Designing a minibinder against a DUF4242 domain-containing protein

How does a helical binder grip a surface made mostly of loops? Our site, on a DUF4242 domain-containing protein from a Chloroflexia bacterium, mixes acidic side chains and exposed backbone with prolines and leucines. A binder has to cover the greasy parts without stranding polar groups that would otherwise bond to water.

Here is the target: MTQYMVVHSPTDDSEVHTDPPTRLKEMAEDLGREDSFPRWINAYATDLTDDRIFSMWEAPNAASVRDAMERYGFLNHLDPKVFAIREWGPKDVLDVDNEGE

And here is the starting minibinder, 87 residues long: MSERERREEVRRYTEIYLRLLAAARAGGNPGLFKALAIEFKAFLRPYLRRPGDADVVRRAIDRAERDPELREAAREARRIYDELRSQ

Predicted structure:
């Protein structure tokens, strides 16, 4: 299982399309469980004028994240870019210091 | 897709977004409210460049403003509408 971050950005696409709104409740029920594959963990929006949304996923591969987003129409009108990510933080830094070099 | 079918879907989805915004506001989650507002803004952007489609959206917002359950969502929708129309 790999962690993914999806950056959903506004597009200047002038093409008119009539995709339905995200089926958020259904998606949360189906993909919000810890045993879901893929699993939708969270999404973040900033307090400022930034119209990007950042969604966090756990999945076997990027294709399964893309398929899930398409299935539920997740943020259909934004342009998604999917990144496989590796988390690190203070615990990781402090553990390195304990190794003695 | 015909112009009539497109405008009917624009009206219908605008009304769905208004209900979603209202539900998120009632639930007290500002992150979800903003995310829905962002999705709605992205949905509206290409339509508001076309006067006929823009009128459909404006009328849906006007109707929602008269509904007490949707009034706060309608005010946010109007802010988005005005922002996009000023571009």
């Amino acid at each position: 299982m790999t962690q993914y971050m999806v950056v959903h950005s506004p597009t200047d696409d002038s093409e008119v399309h009539t995709d339905p709104p995200t089926r958020l409740k259904e998606m949360a029920e189906d993909l919000g469980r810890e045993d879901s594959f893929p699993r939708w963990i969270n999404a973040y929006a900033t307090d400022l004028t930034d119209d990007r949304i950042f969604s966090m996923w756990e999945a076997p591969n990027a294709a399964s994240v893309r398929d899930a987003m398409e299935r539920y129409g997740f943020l259909n009108h934004l342009d998604p870019k999917v990144f496989a990510i590796r988390e690190w933080g203070p615990k990781d830094v402090l553990d390195v210091d304990n190794e003695g070099e | 897709m015909s112009e009539r079918e497109r405008r009917e879907e624009v009206r219908r989805y605008t009304e769905i977004y208004l209900r979603l915004l209202a539900a998120a506001r009632a639930g007290g989650n500002p992150g979800l409210f903003k995310a829905l507002a962002i999705e709605f803004k992205a949905f509206l952007r290409p339509y508001l460049r076309r006067p006929g489609d823009a009128d459909v959206v404006r009328r849906a917002i006007d109707r929602a403003e008269r509904d007490p359950e949707l009034r706060e969502a309608a005010r946010e929708a109007r802010r988005i509408y005005d922002e996009l129309r000023s571009q």

Every structure and every effect on binding here is computed, not measured.

At the start, the binder's first helix lies along the target loop from V16 to P21. Its second helix reaches that loop too, along with target T22, the stretch from A45 to I53, and L75, H77 and L78. Each round mutates the running best, initially this design.

Round 1. We begin with E76A, and predicted binding is essentially unchanged. This position, in the binder's fourth helix, makes no lasting contact with the target as either glutamate or alanine, so its charge seems to matter little. We keep the starting design.

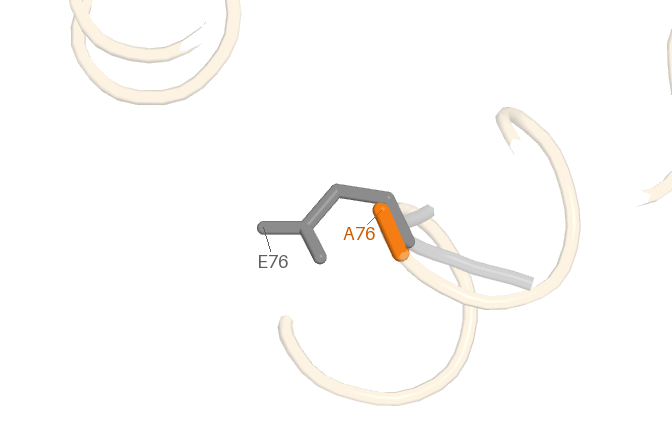
E76A, with no target residue near enough to draw; close-ups show the old side chain in gray, the new in orange and target residues in blue. These views use one predicted model apiece and draw its polar contacts as dashes; a bond that most other predictions lack is treated as absent in the text.

Round 2. I38K and A42I, both in the second helix, bring a large predicted loss. Binder I38 originally rests against target D51, I53 and L78, and A42 against target H77 and L78. The mutant cannot be placed reliably. Burying a lysine or crowding in a branched isoleucine could be responsible, but we cannot separate the two.

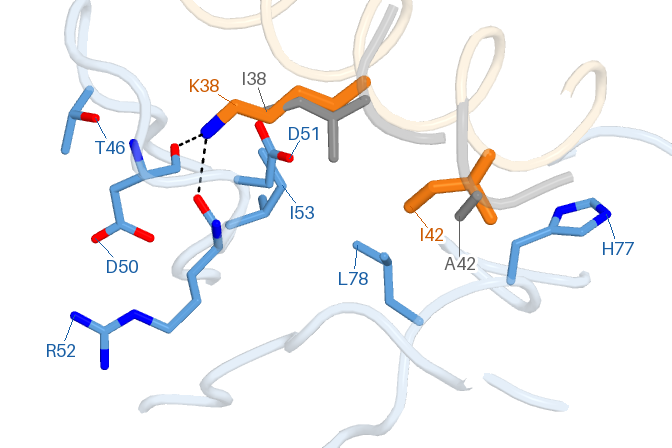
I38K and A42I, with target residues including D51, I53, H77 and L78.

Round 3. A35L with E39K is predicted to weaken binding greatly. Binder E39 hydrogen-bonds to both the side chain and backbone of target T22. Lysine cannot accept hydrogen bonds, and it bonds instead to target N76 and the H17 backbone, in a shifted pose. Binder position 35 trades a faint contact with target I53 for packing against L75. Losing the T22 bonds is a plausible cause, though the leucine may contribute.

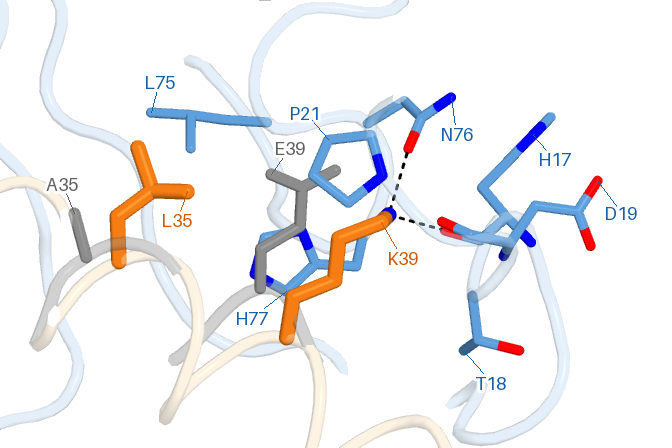
A35L and E39K, with target residues including H17, P21, L75 and N76.

Round 4. With A35G and E39K, the design is far less likely to bind, by the model. No dependable arrangement of the complex emerges. The glutamate that holds target T22 is gone again, which adds to our suspicion of E39K, but glycine can also destabilize a helix.

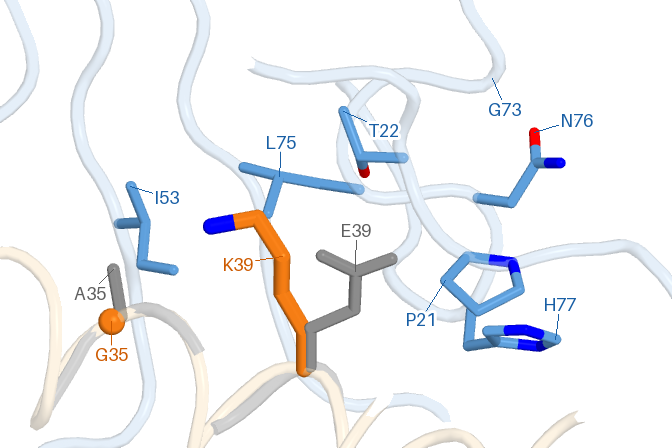
A35G and E39K laid onto the earlier pose, with target residues including T22, I53 and L75.

Round 5. A35I alone is predicted to be tolerated, with no clear gain. Where alanine only grazes target I53, isoleucine packs against both A43 and I53. Meanwhile binder K34 loses its bond to the target T46 backbone, so the changes may cancel. Alanine stays.

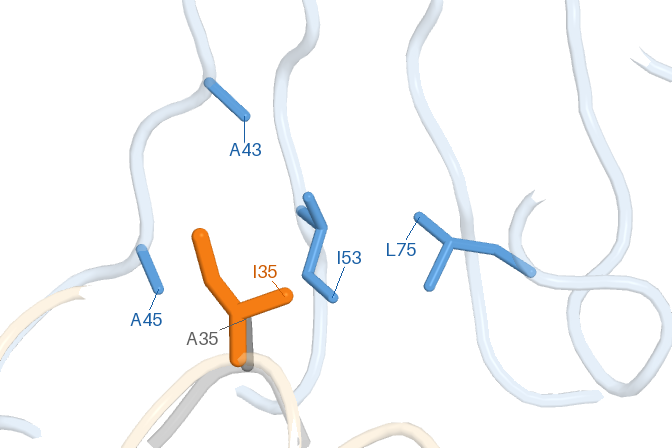
A35I, with target A43, A45, I53 and L75.

Round 6. A42L leaves predicted binding about level. Leucine keeps alanine's contacts with target H77 and L78 and reaches P10 as well, while binder I38 loses touch with target I53. There appears to be room for a larger side chain, but no net reward, and we do not keep it.

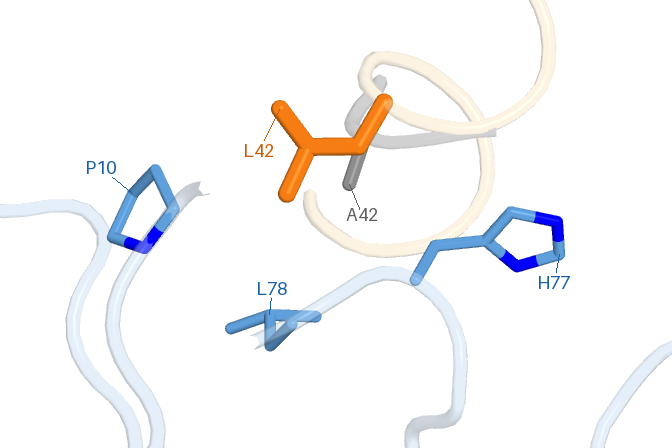
A42L, with target P10, H77 and L78.

Round 7. Turning to the first helix, Y13M makes little predicted difference. The tyrosine lies across target T18, D19, P20 and P21. Methionine covers all but P21, which binder L20 now contacts. A flexible nonpolar chain apparently can stand in for the ring.

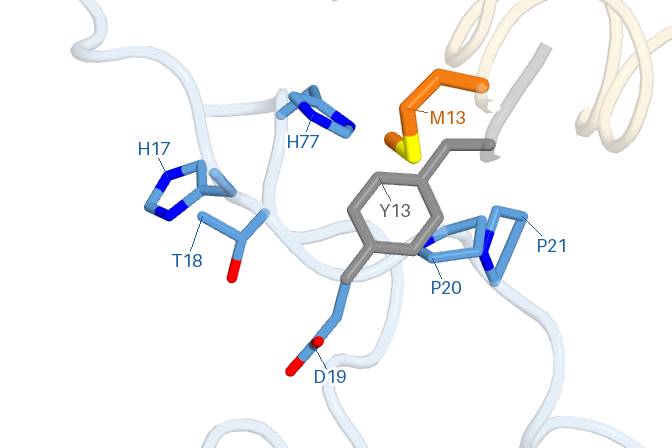
Y13M, with target H17 through P21 and H77.

Round 8. Y13F is about as likely to bind as the running best, by the model. Phenylalanine retains the packing from target T18 through P21, suggesting that this position works through its nonpolar surface and can spare the hydroxyl. The starting design remains the running best.

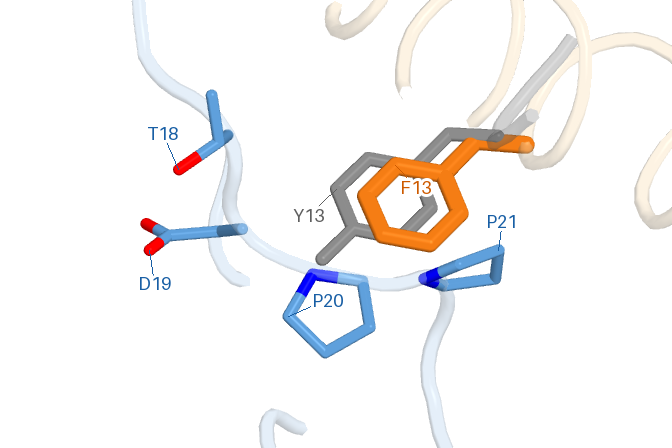
Y13F, with target T18, D19, P20 and P21.

Round 9. Y17F together with I38W is predicted to be severely damaging. Beforehand, binder Y17 touches target P21, and I38 fits among target D51, I53 and L78. Afterward, the binder's placement is too uncertain to read contacts. Tryptophan may simply be too bulky there, although we cannot exclude a cost from the lost tyrosine hydroxyl.

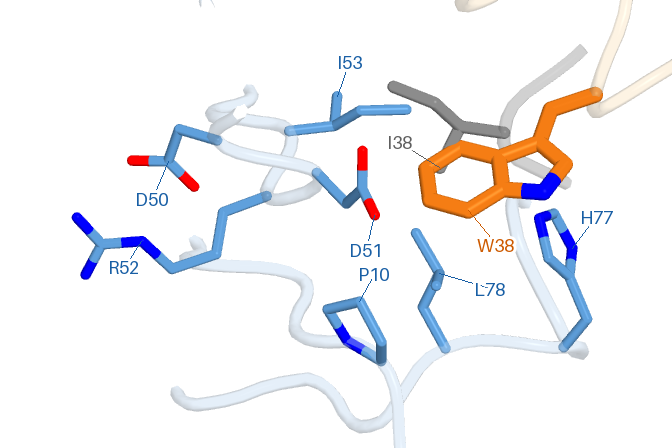
I38W, with target residues including D51, I53 and L78.

Round 10. L20R, in the first helix, is predicted to strengthen binding. Leucine hardly reaches target P21, whereas arginine hydrogen-bonds to the backbone of target T22. Its long chain, tipped with hydrogen-bond donors, suits an exposed loop carbonyl, which probably explains the gain. Elsewhere, binder K41 adds packing against target D51, and binder L36 leaves target L24. This becomes the running best.

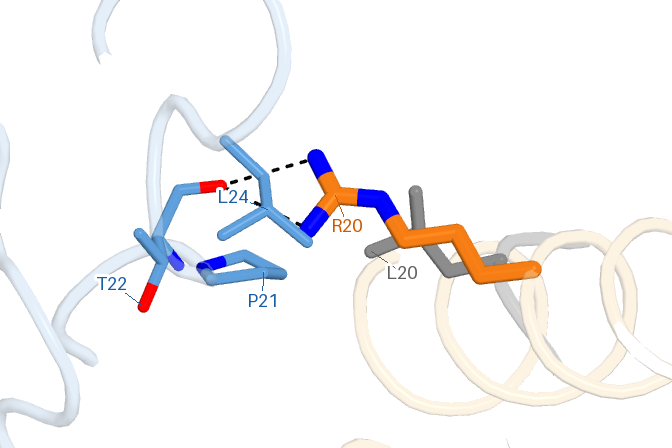
L20R, with target P21, T22 and L24.

Round 11. R20E plus N29L is predicted to diminish binding. Glutamate cannot donate arginine's hydrogen bond, and it merely brushes target P21 and T22. Binder position 29, in a loop, has no persistent target contact either way. The lost bond is therefore the likelier explanation, though it is not tested alone. We keep R20.

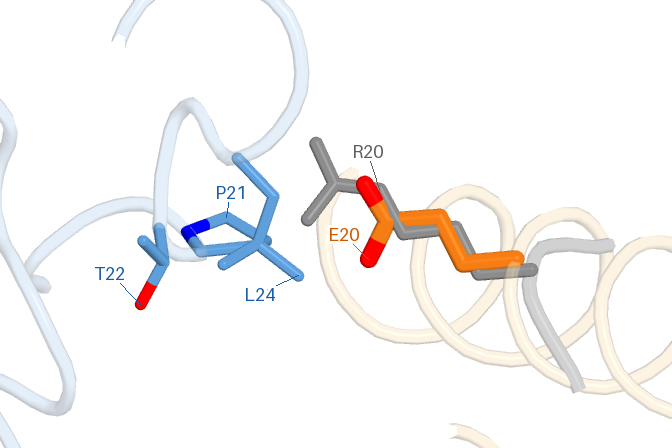
R20E, with target P21, T22 and L24.

Round 12. I16E and K34Q together give a predicted gain. In the first helix, E16 packs against target P21 as isoleucine does. In the second, K34 bonds to the backbone of target T46 and D47, while Q34 keeps the T46 bond and packs against target A45. Binder I38 now reaches A45 too. A neutral amide may settle here more comfortably than a charge, but neither mutation can take sole credit. Both join R20 in the running best.

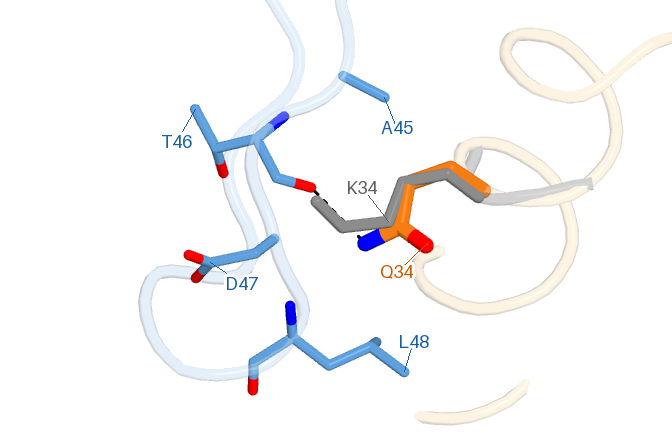
K34Q, with target A45, T46, D47 and L48.

Round 13. A37L, in the second helix, is predicted to be neutral. Alanine already touches target L48, and leucine meets the same partner. The extra hydrocarbon finds nothing new, and we leave it behind.

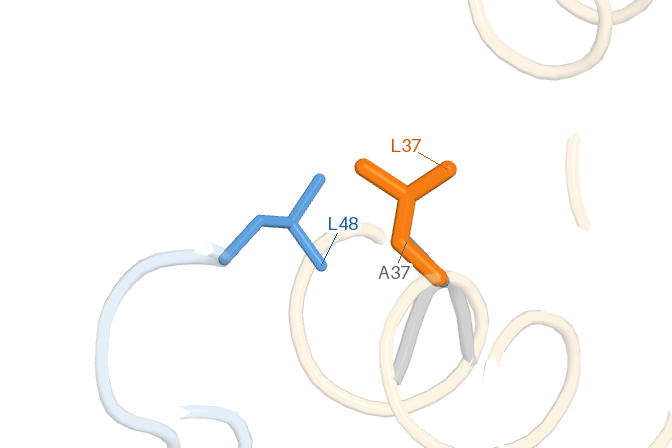
A37L, with target L48.

Round 14. For V10A with R63E, we see a large predicted loss. Neither position, in the binder's first and third helices respectively, holds a steady contact with the target before or after. Yet the pose shifts, and binder Q34 loses target A45 and T46. Direct contacts do not explain this; altered packing inside the binder or added negative charge near an acidic target might.

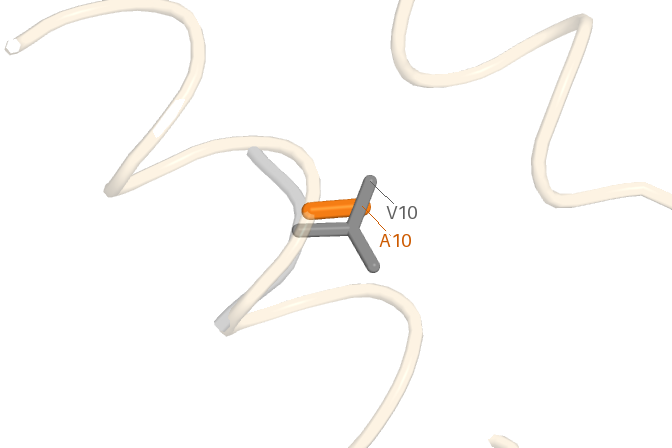
V10A, with the old binder laid onto the new pose and no target residue near enough to draw.

Round 15. K41F, in the second helix, is predicted to weaken binding sharply. Lysine lies against target D51 and forms a salt bridge with it. With phenylalanine, the model finds no trustworthy pose. Because this mutation comes alone, we can assign the loss to it, and the likely reason is that a bulky, uncharged ring cannot partner a carboxylate.

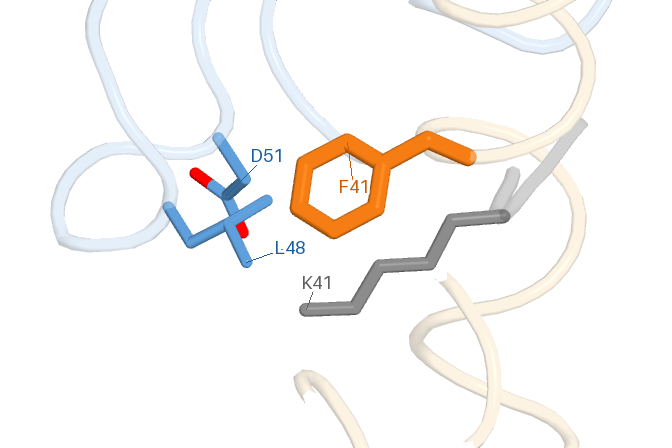
K41F, with target L48 and D51.

Round 16. R50L leaves predicted binding much as it is. From a binder loop, arginine leans on target V16, while leucine scarcely reaches it. This contact seems dispensable, and the running best is unchanged.

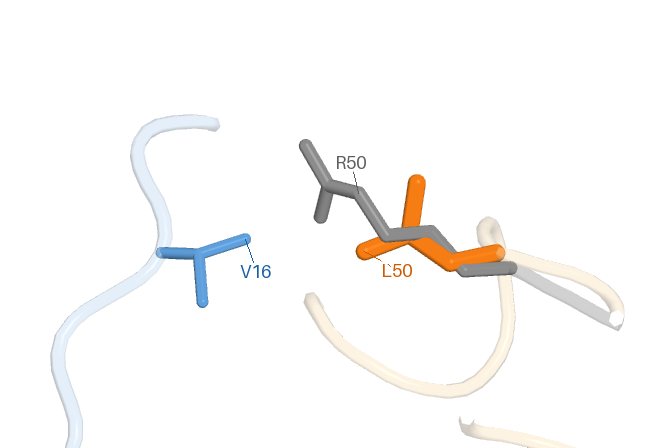
R50L, with target V16.

Round 17. Q34T makes the design much less likely to bind, by the model. Glutamine packs against target A45 and bonds to the T46 backbone, but threonine sustains no target contact. Both are polar, so reach is probably the issue: lysine and glutamine span the gap, and short, branched threonine does not.

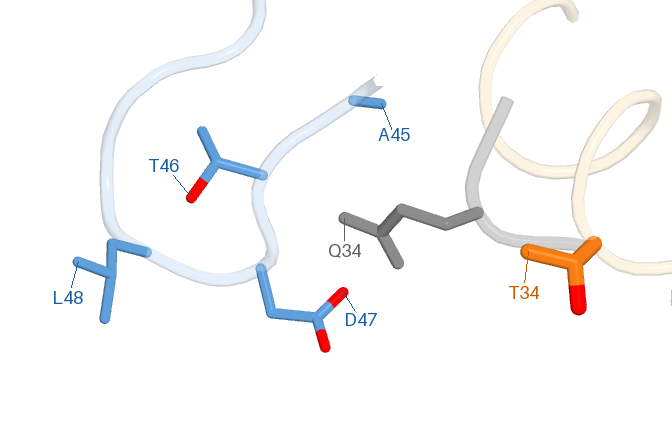
Q34T, with target A45, T46, D47 and L48.

Round 18. E9L combined with R63E is predicted to diminish binding greatly. In the first helix, leucine preserves glutamate's packing against target T18 but loses the hydrogen bond, and binder Q34 loses its bond to target T46. Binder position 63 again has no stable contact. Since R63E also appears in round 14, we cannot pin this loss on E9L.

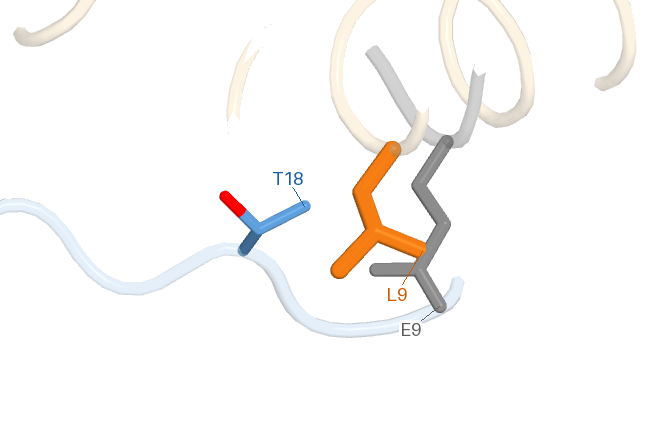
E9L, with target T18.

The overall best design comes from round 12. It carries I16E, L20R and K34Q, has a confidently modelled interface, and is predicted to bind far better than the start.

Here is its sequence: MSERERREEVRRYTEEYLRRLAAARAGGNPGLFQALAIEFKAFLRPYLRRPGDADVVRRAIDRAERDPELREAAREARRIYDELRSQ

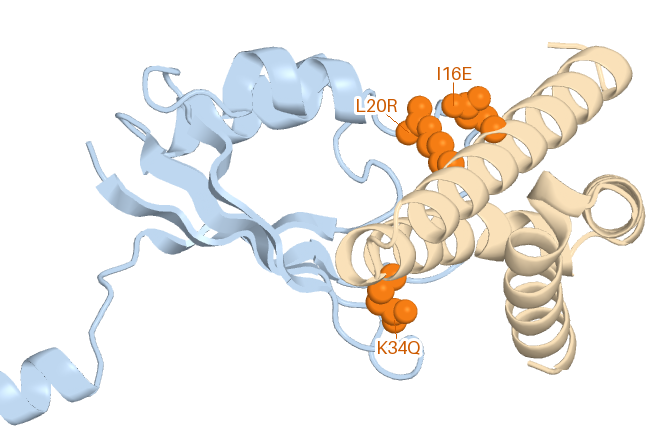
The final complex, with the target in pale blue, the binder in pale orange, and the I16E, L20R and K34Q side chains as orange spheres.

So what does this target want? The predictions favor long polar side chains that reach its loops: arginine at binder position 20 for the target T22 backbone, glutamine at 34 for target A45 and T46, adopted together with glutamate at 16, and lysine at 41 for target D51. They also support keeping binder E39 and E9 as partners for target T22 and T18, though that evidence comes from paired mutations.

Around those bonds, the predictions favor moderate nonpolar packing: a ring or methionine at binder position 13 over the target's proline-containing loop, and isoleucine at 38. Larger aliphatic residues at binder positions 35, 37 and 42 can be tolerated but bring no predicted gain. The model argues most directly against threonine at 34 and phenylalanine at 41, and less certainly against lysine or tryptophan at 38 and charge reversals at 20, 39 and 63.